User: The target is a TfoX/Sxy family protein from Ottowia beijingensis, and the site is a set of strands and their neighboring loops. The starting design is an 84-residue helical minibinder.

Target sequence: MTSPLSLLDRIRQRLADVPQVVEKKMFGATAFLVNDKMCINAIERELMVRIDPAQHDELAAREGCSTVVMNGKPYRGYIDVDGAVLETDAALEEWVRRALAYNEKAPVSRKRRKD

Starting binder sequence: SKRREEIIKEIAKYLKKLLSGEISLEESTVEYVLMVAIWPLKHLIRKVKKAKKIDYKILKKAKKLLKIAEKLLKKVHEIKKANQ

Predicted structure:
């Protein structure tokens, strides 16, 4: 089977040299946690990316991007990115880079229960 | 599809544990897990609505779970605000 690289495989390539990456598969999505913090979630051809809240309005205004909203509440710092704007490796690489840059600053959102 | 049914089943199982109290809404992981349940549900609803042949059974289940998950997430936010 010689399919083109999946979005997941393309993300894995860009995280290959990043320490402390854990993948969790839940509810049909794959969460990439870096340093025990949510970094990127992927489902099919879409991403939810955690980025610097100071850059939120600019990033959310981009084509194929929007603010993550849950029960009417906008989540500043969380961007929903459509697969149509992730087709080039350059585009995906930029989102991964932004997510990693913020990940270093982000507070830990949960503790791991298994050790 | 079959994969969509499995996603719905997995989410329903988790939400049932929250509703019964088996998992406390005060556990530190609950907000995150609810966010990653809501996100796939919204994605699934969009895809089902755009399909050439709409699976209304899946759509109804997904919408029901979405309402429950969002209500629970609101409750988690209220608890966290009260506990700060």

How do the two fit together?

Expert: All the structures and outcomes here come from computation, not from experiment. The binder's first and second helices surround Phe27, on a target loop. The second helix also lies across the target's strands, meeting Asn41, Ile43, Glu46 and Met48, while the third helix meets the target loop bearing Met70, Asn71 and Tyr75.

User: Each step mutates the binder and is compared with the best design so far. What does Glu31→His do in the second helix?

Expert: It ranks better and is carried forward. Glutamate and histidine both only graze the target's Tyr75, so the contacts do not explain the gain. Removing a negative charge or placing a ring near the tyrosine may help.

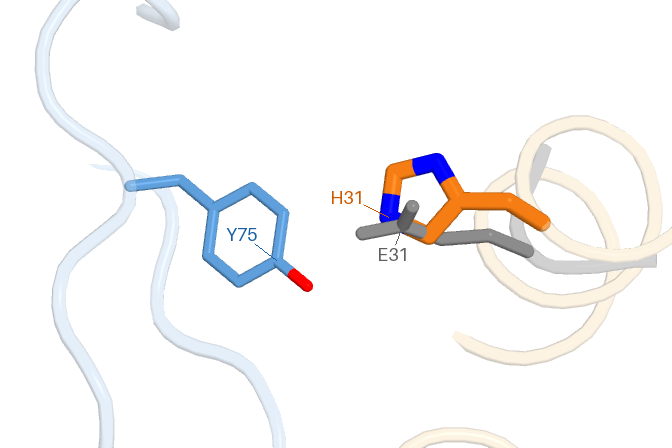
Glu31→His is shown by target Tyr75, with the old side chain in gray, the new one in orange and the target in blue. The close-ups each come from a single predicted structure, whose polar contacts are dashed; the discussion ignores those that don't recur across predictions.

User: What about Glu10→Lys, in the first helix?

Expert: That mutation ranks worse, so Glu10 stays. The glutamate lies against the target's Met26 and Phe27 and hydrogen-bonds to the Phe27 backbone. Lysine still touches Phe27 but loses the rest. A carboxylate can accept a hydrogen bond from a backbone NH and lysine's charged amine cannot, which probably accounts for the drop.

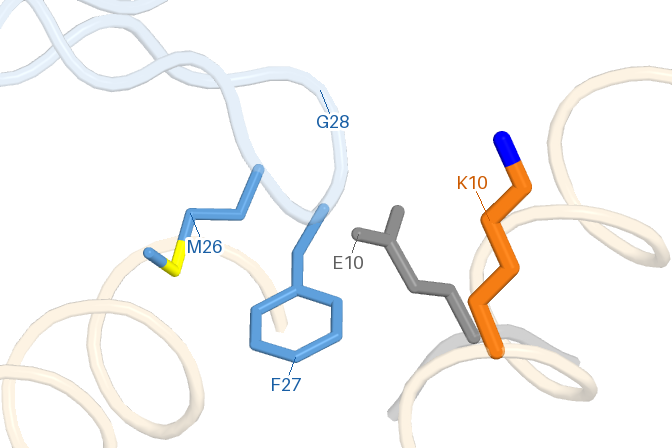
Glu10→Lys is shown with target Met26, Phe27 and Gly28.

User: How does His43→Phe fare in the second helix?

Expert: The ranking is about the same, and histidine is retained. Both rings rest on the target's Ile43, Glu44 and Glu46, but phenylalanine gives up the hydrogen bonds to those glutamates. Among several shifts elsewhere, binder Arg4 gains a salt bridge to target Glu44 and binder Pro40 leaves target Phe27, so gains and losses may cancel.

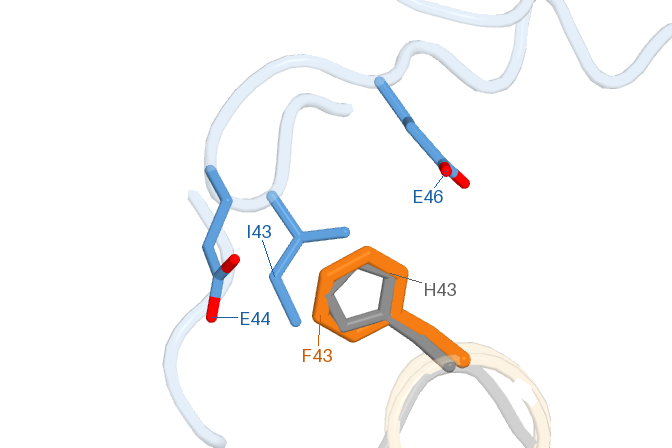
His43→Phe appears beside target Ile43, Glu44 and Glu46.

User: And Ile11→Glu, in the first helix?

Expert: The design ranks worse, and the mutation is dropped. Either side chain contacts the target's Phe27, but glutamate puts a charge against a nonpolar ring, where shedding water is likely costly. Binder Glu10 also loses its contact with target Met26, and binder His43 no longer rests against target Glu44.

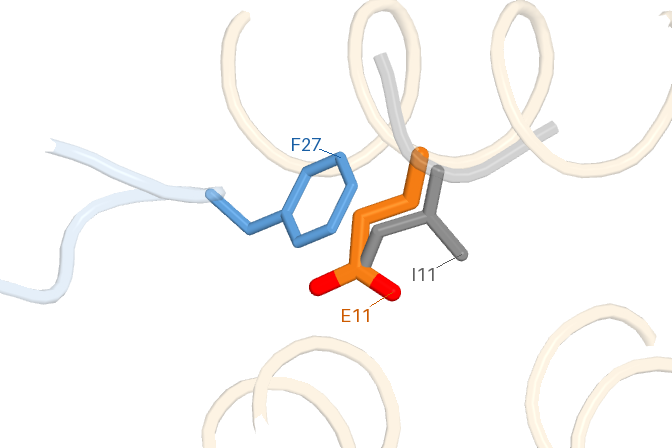
Ile11→Glu is drawn with target Phe27.

User: What happens with Glu70→Phe, in the third helix?

Expert: It ranks about level, so Glu70 remains. Glutamate touches the target's Asn71 and hydrogen-bonds to its backbone. Phenylalanine lacks that bond but lies against target Met70 as well as Asn71, which looks like an even trade of polar for nonpolar contact.

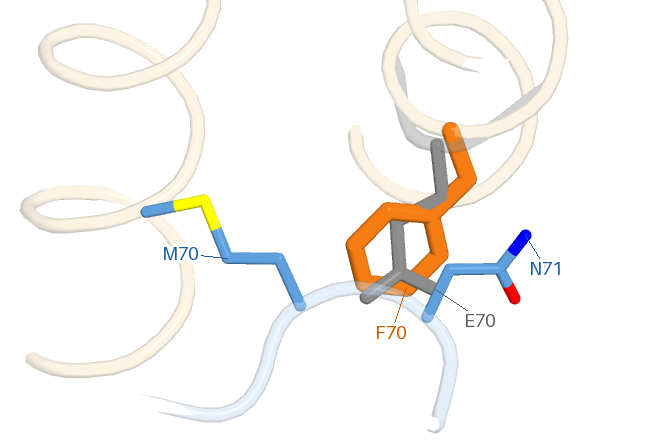
Glu70→Phe is shown next to target Met70 and Asn71.

User: What comes of Ile38→Leu, in the second helix?

Expert: Leucine ranks worse, and isoleucine stays. Both contact the target's Met70, but with leucine, binder Leu73 loses its own contact with that methionine, even as binder Val36 gains one with target Phe27. The isomers branch at different carbons, so isoleucine's shape may better suit the packing around Met70.

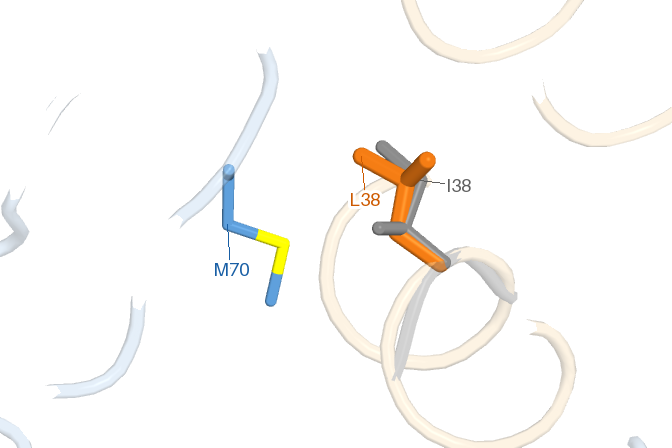
Ile38→Leu appears with target Met70.

User: And Pro40→Gln, in the same helix?

Expert: This step ranks better, and Gln40 joins His31 in the best design so far. Proline sits against the target's Phe27 and Ile43. Glutamine keeps those contacts and adds a hydrogen bond to the Phe27 backbone. That bond may be the benefit, though replacing proline may also relax the helix. The gain comes despite lost packing between binder Glu10 and target Met26, and between binder His43 and target Glu44.

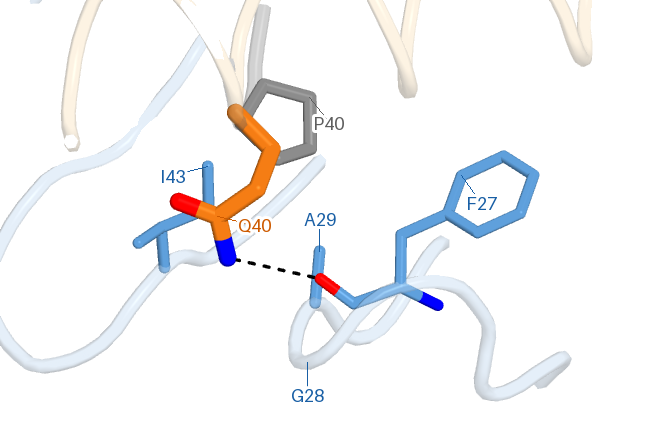
Pro40→Gln is shown among target Phe27, Gly28, Ala29 and Ile43.

User: What does Lys80→Arg do in the third helix?

Expert: The ranking hardly moves, and lysine is kept. Neither side chain makes lasting contact with the target, and the positive charge is preserved, so the interface probably feels little difference.

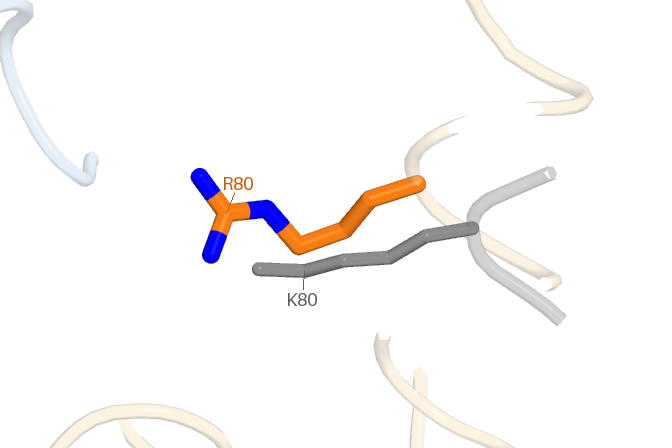
Lys80→Arg is shown with no target residue near enough to draw.

User: How does His43→Phe compare now that Gln40 is present?

Expert: Again it ranks about the same and is not adopted. In this background histidine touches only the target's Ile43, while phenylalanine also reaches target Glu44 and Glu46. A nonpolar ring presumably gains little from lying beside carboxylates.

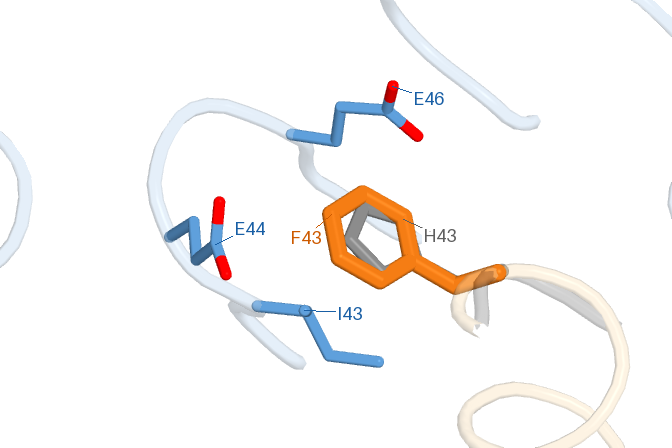
His43→Phe is drawn with target Ile43, Glu44 and Glu46.

User: What about Trp39→Arg, in the second helix?

Expert: Arginine ranks worse and is set aside. Tryptophan covers the target's Asn41, Ala42, Ile43, Glu46, Leu47 and Met48 and hydrogen-bonds to its Asp80. Arginine forms a salt bridge with Asp80 and hydrogen bonds to Asn41 and the Leu47 backbone, but its packing shrinks to Ile43 and Met48. The new polar bonds may not repay the cost of confining a flexible, charged side chain in a partly nonpolar spot.

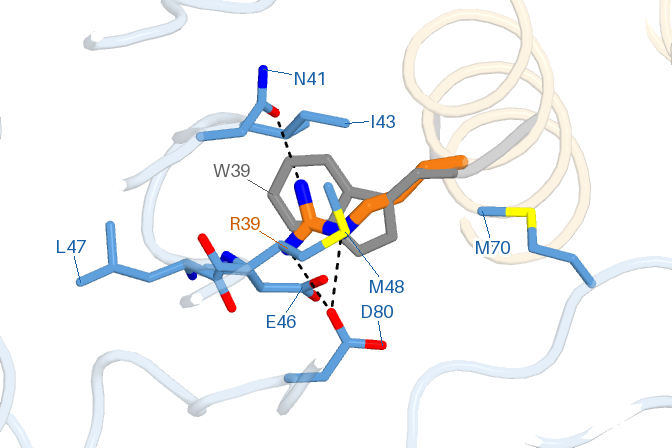
Trp39→Arg appears among target Asn41, Ile43, Glu46, Leu47, Met48, Met70 and Asp80.

User: And Glu27→Gly, in a binder loop?

Expert: There is no real change in rank, so glutamate stays. Neither residue engages the target consistently, which may be why the side chain is dispensable.

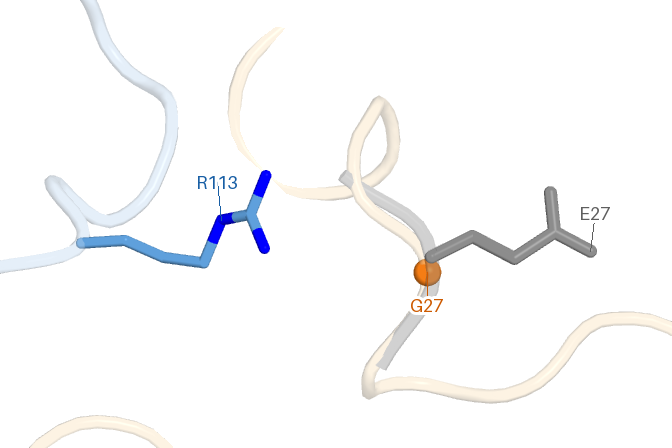
Glu27→Gly is shown with target Arg113.

User: How does Arg46→Leu turn out in the second helix?

Expert: The two designs rank about equally, and arginine is retained. Its salt bridge to the target's Glu46 disappears, and leucine makes no stable contact in its place. That bridge seems to contribute little, as is common when water competes for the charges.

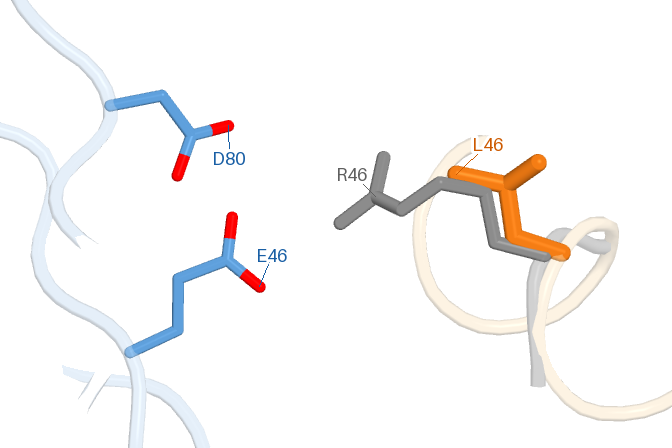
Arg46→Leu is drawn near target Glu46 and Asp80.

User: What follows from Leu73→Phe, in the third helix?

Expert: It ranks much the same, so Leu73 remains. Leucine touches the target's Met70, and the larger ring extends to target Tyr75 too. Binder Met35 gains contact with target Met48, but binder His77 loses its hydrogen bond to Tyr75, possibly offsetting the added packing.

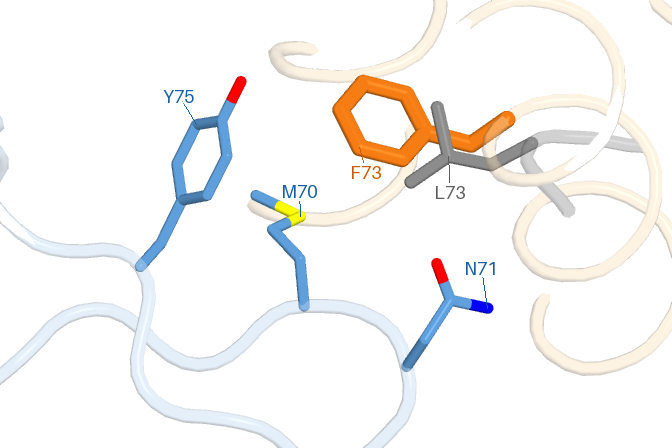
Leu73→Phe appears beside target Met70, Asn71 and Tyr75.

User: What does Trp39→His do in the second helix?

Expert: Histidine ranks better and is carried forward with His31 and Gln40. It keeps tryptophan's packing against the target's Ile43, Leu47 and Met48, gives up target Ala42 and Asp80, and hydrogen-bonds to target Asn41 and Glu46. Among nearby shifts, binder Met35 moves from target Met38 to Met48, and binder Val36 reaches target Asn41. Arginine also makes polar bonds here, so the likely advantage is making them from a compact ring that can stay neutral.

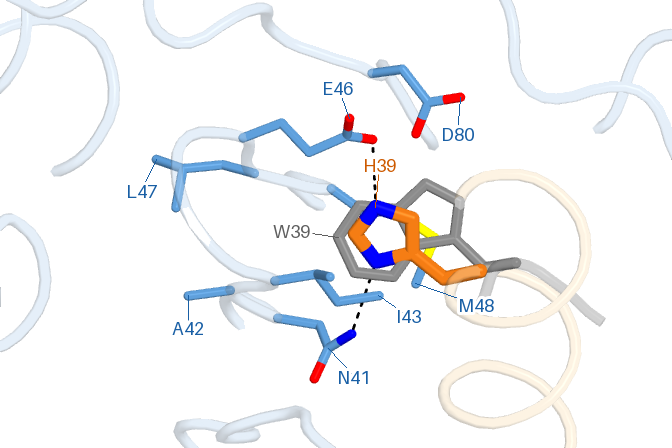
Trp39→His is shown among target Asn41, Ala42, Ile43, Glu46, Leu47, Met48 and Asp80.

User: And Tyr32→Asn, in the same helix?

Expert: The rank is essentially unchanged, and tyrosine is kept. Its ring lies against the target's Leu33 and Met38. Asparagine loses Leu33, still touches Met38 and hydrogen-bonds to the target backbone at Asp36 and Met38, apparently a comparable way to occupy this spot.

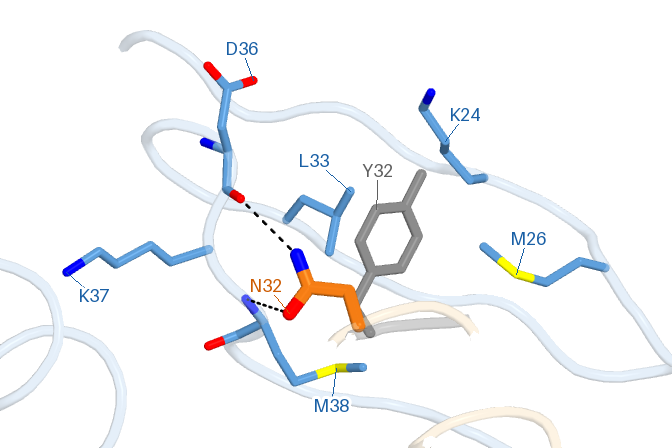
Tyr32→Asn is drawn with target Lys24, Met26, Leu33, Asp36, Lys37 and Met38.

User: What about Lys74→Gln, in the third helix?

Expert: It ranks on a par with the best design so far and is not taken up. Both side chains merely brush the target's Asn71, so there is probably little to gain or lose.

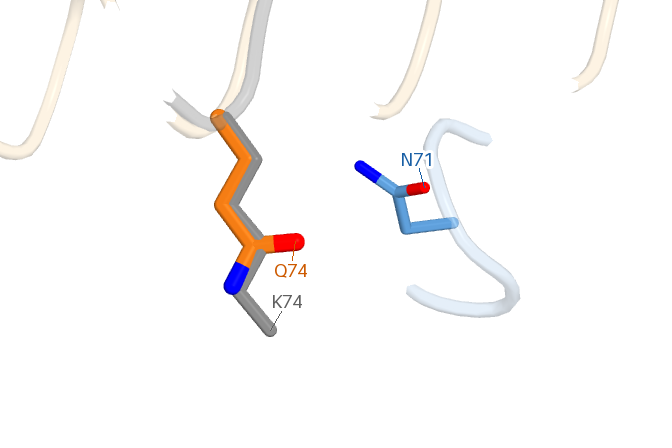
Lys74→Gln appears next to target Asn71.

User: Which design is best overall?

Expert: The one combining Glu31→His, Pro40→Gln and Trp39→His. It ranks far better than the start, and its interface is predicted with confidence.

Final binder sequence: SKRREEIIKEIAKYLKKLLSGEISLEESTVHYVLMVAIHQLKHLIRKVKKAKKIDYKILKKAKKLLKIAEKLLKKVHEIKKANQ

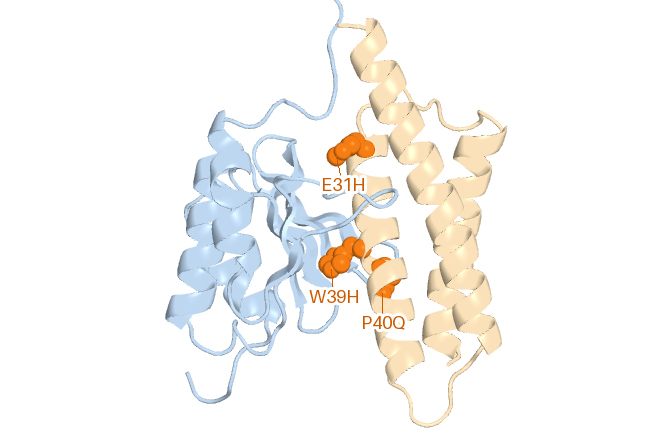
The whole final complex has the target in pale blue and the binder in pale orange, with side chains that differ from the start as orange spheres.

User: What does this target want from a binder?

Expert: The predictions favor a nonpolar cradle for the target's Phe27, built from binder Ile7, Ile11, Tyr14, Val33, Val36 and Ala37, with binder Glu10 and Gln40 hydrogen-bonding to the Phe27 backbone. Over the target's strands, they favor a compact polar ring at binder position 39, where histidine packs against the surface while bonding to target Asn41 and Glu46.

Around the target's Met70 and Tyr75, the favored design has nonpolar side chains at binder positions 35, 38 and 73, and binder His31 and His77 hydrogen-bond to Tyr75 in the final model. The roles of positions never mutated rest on modelled contacts alone.

Binder positions 32, 43, 46, 70 and 73 tolerate the alternatives tried, as do the peripheral positions 27, 74 and 80, so an added contact does not by itself mean stronger predicted binding. What the predictions disfavor in the binder is lysine at 10, glutamate in the nonpolar cradle at 11, leucine in place of isoleucine at 38, and arginine at 39.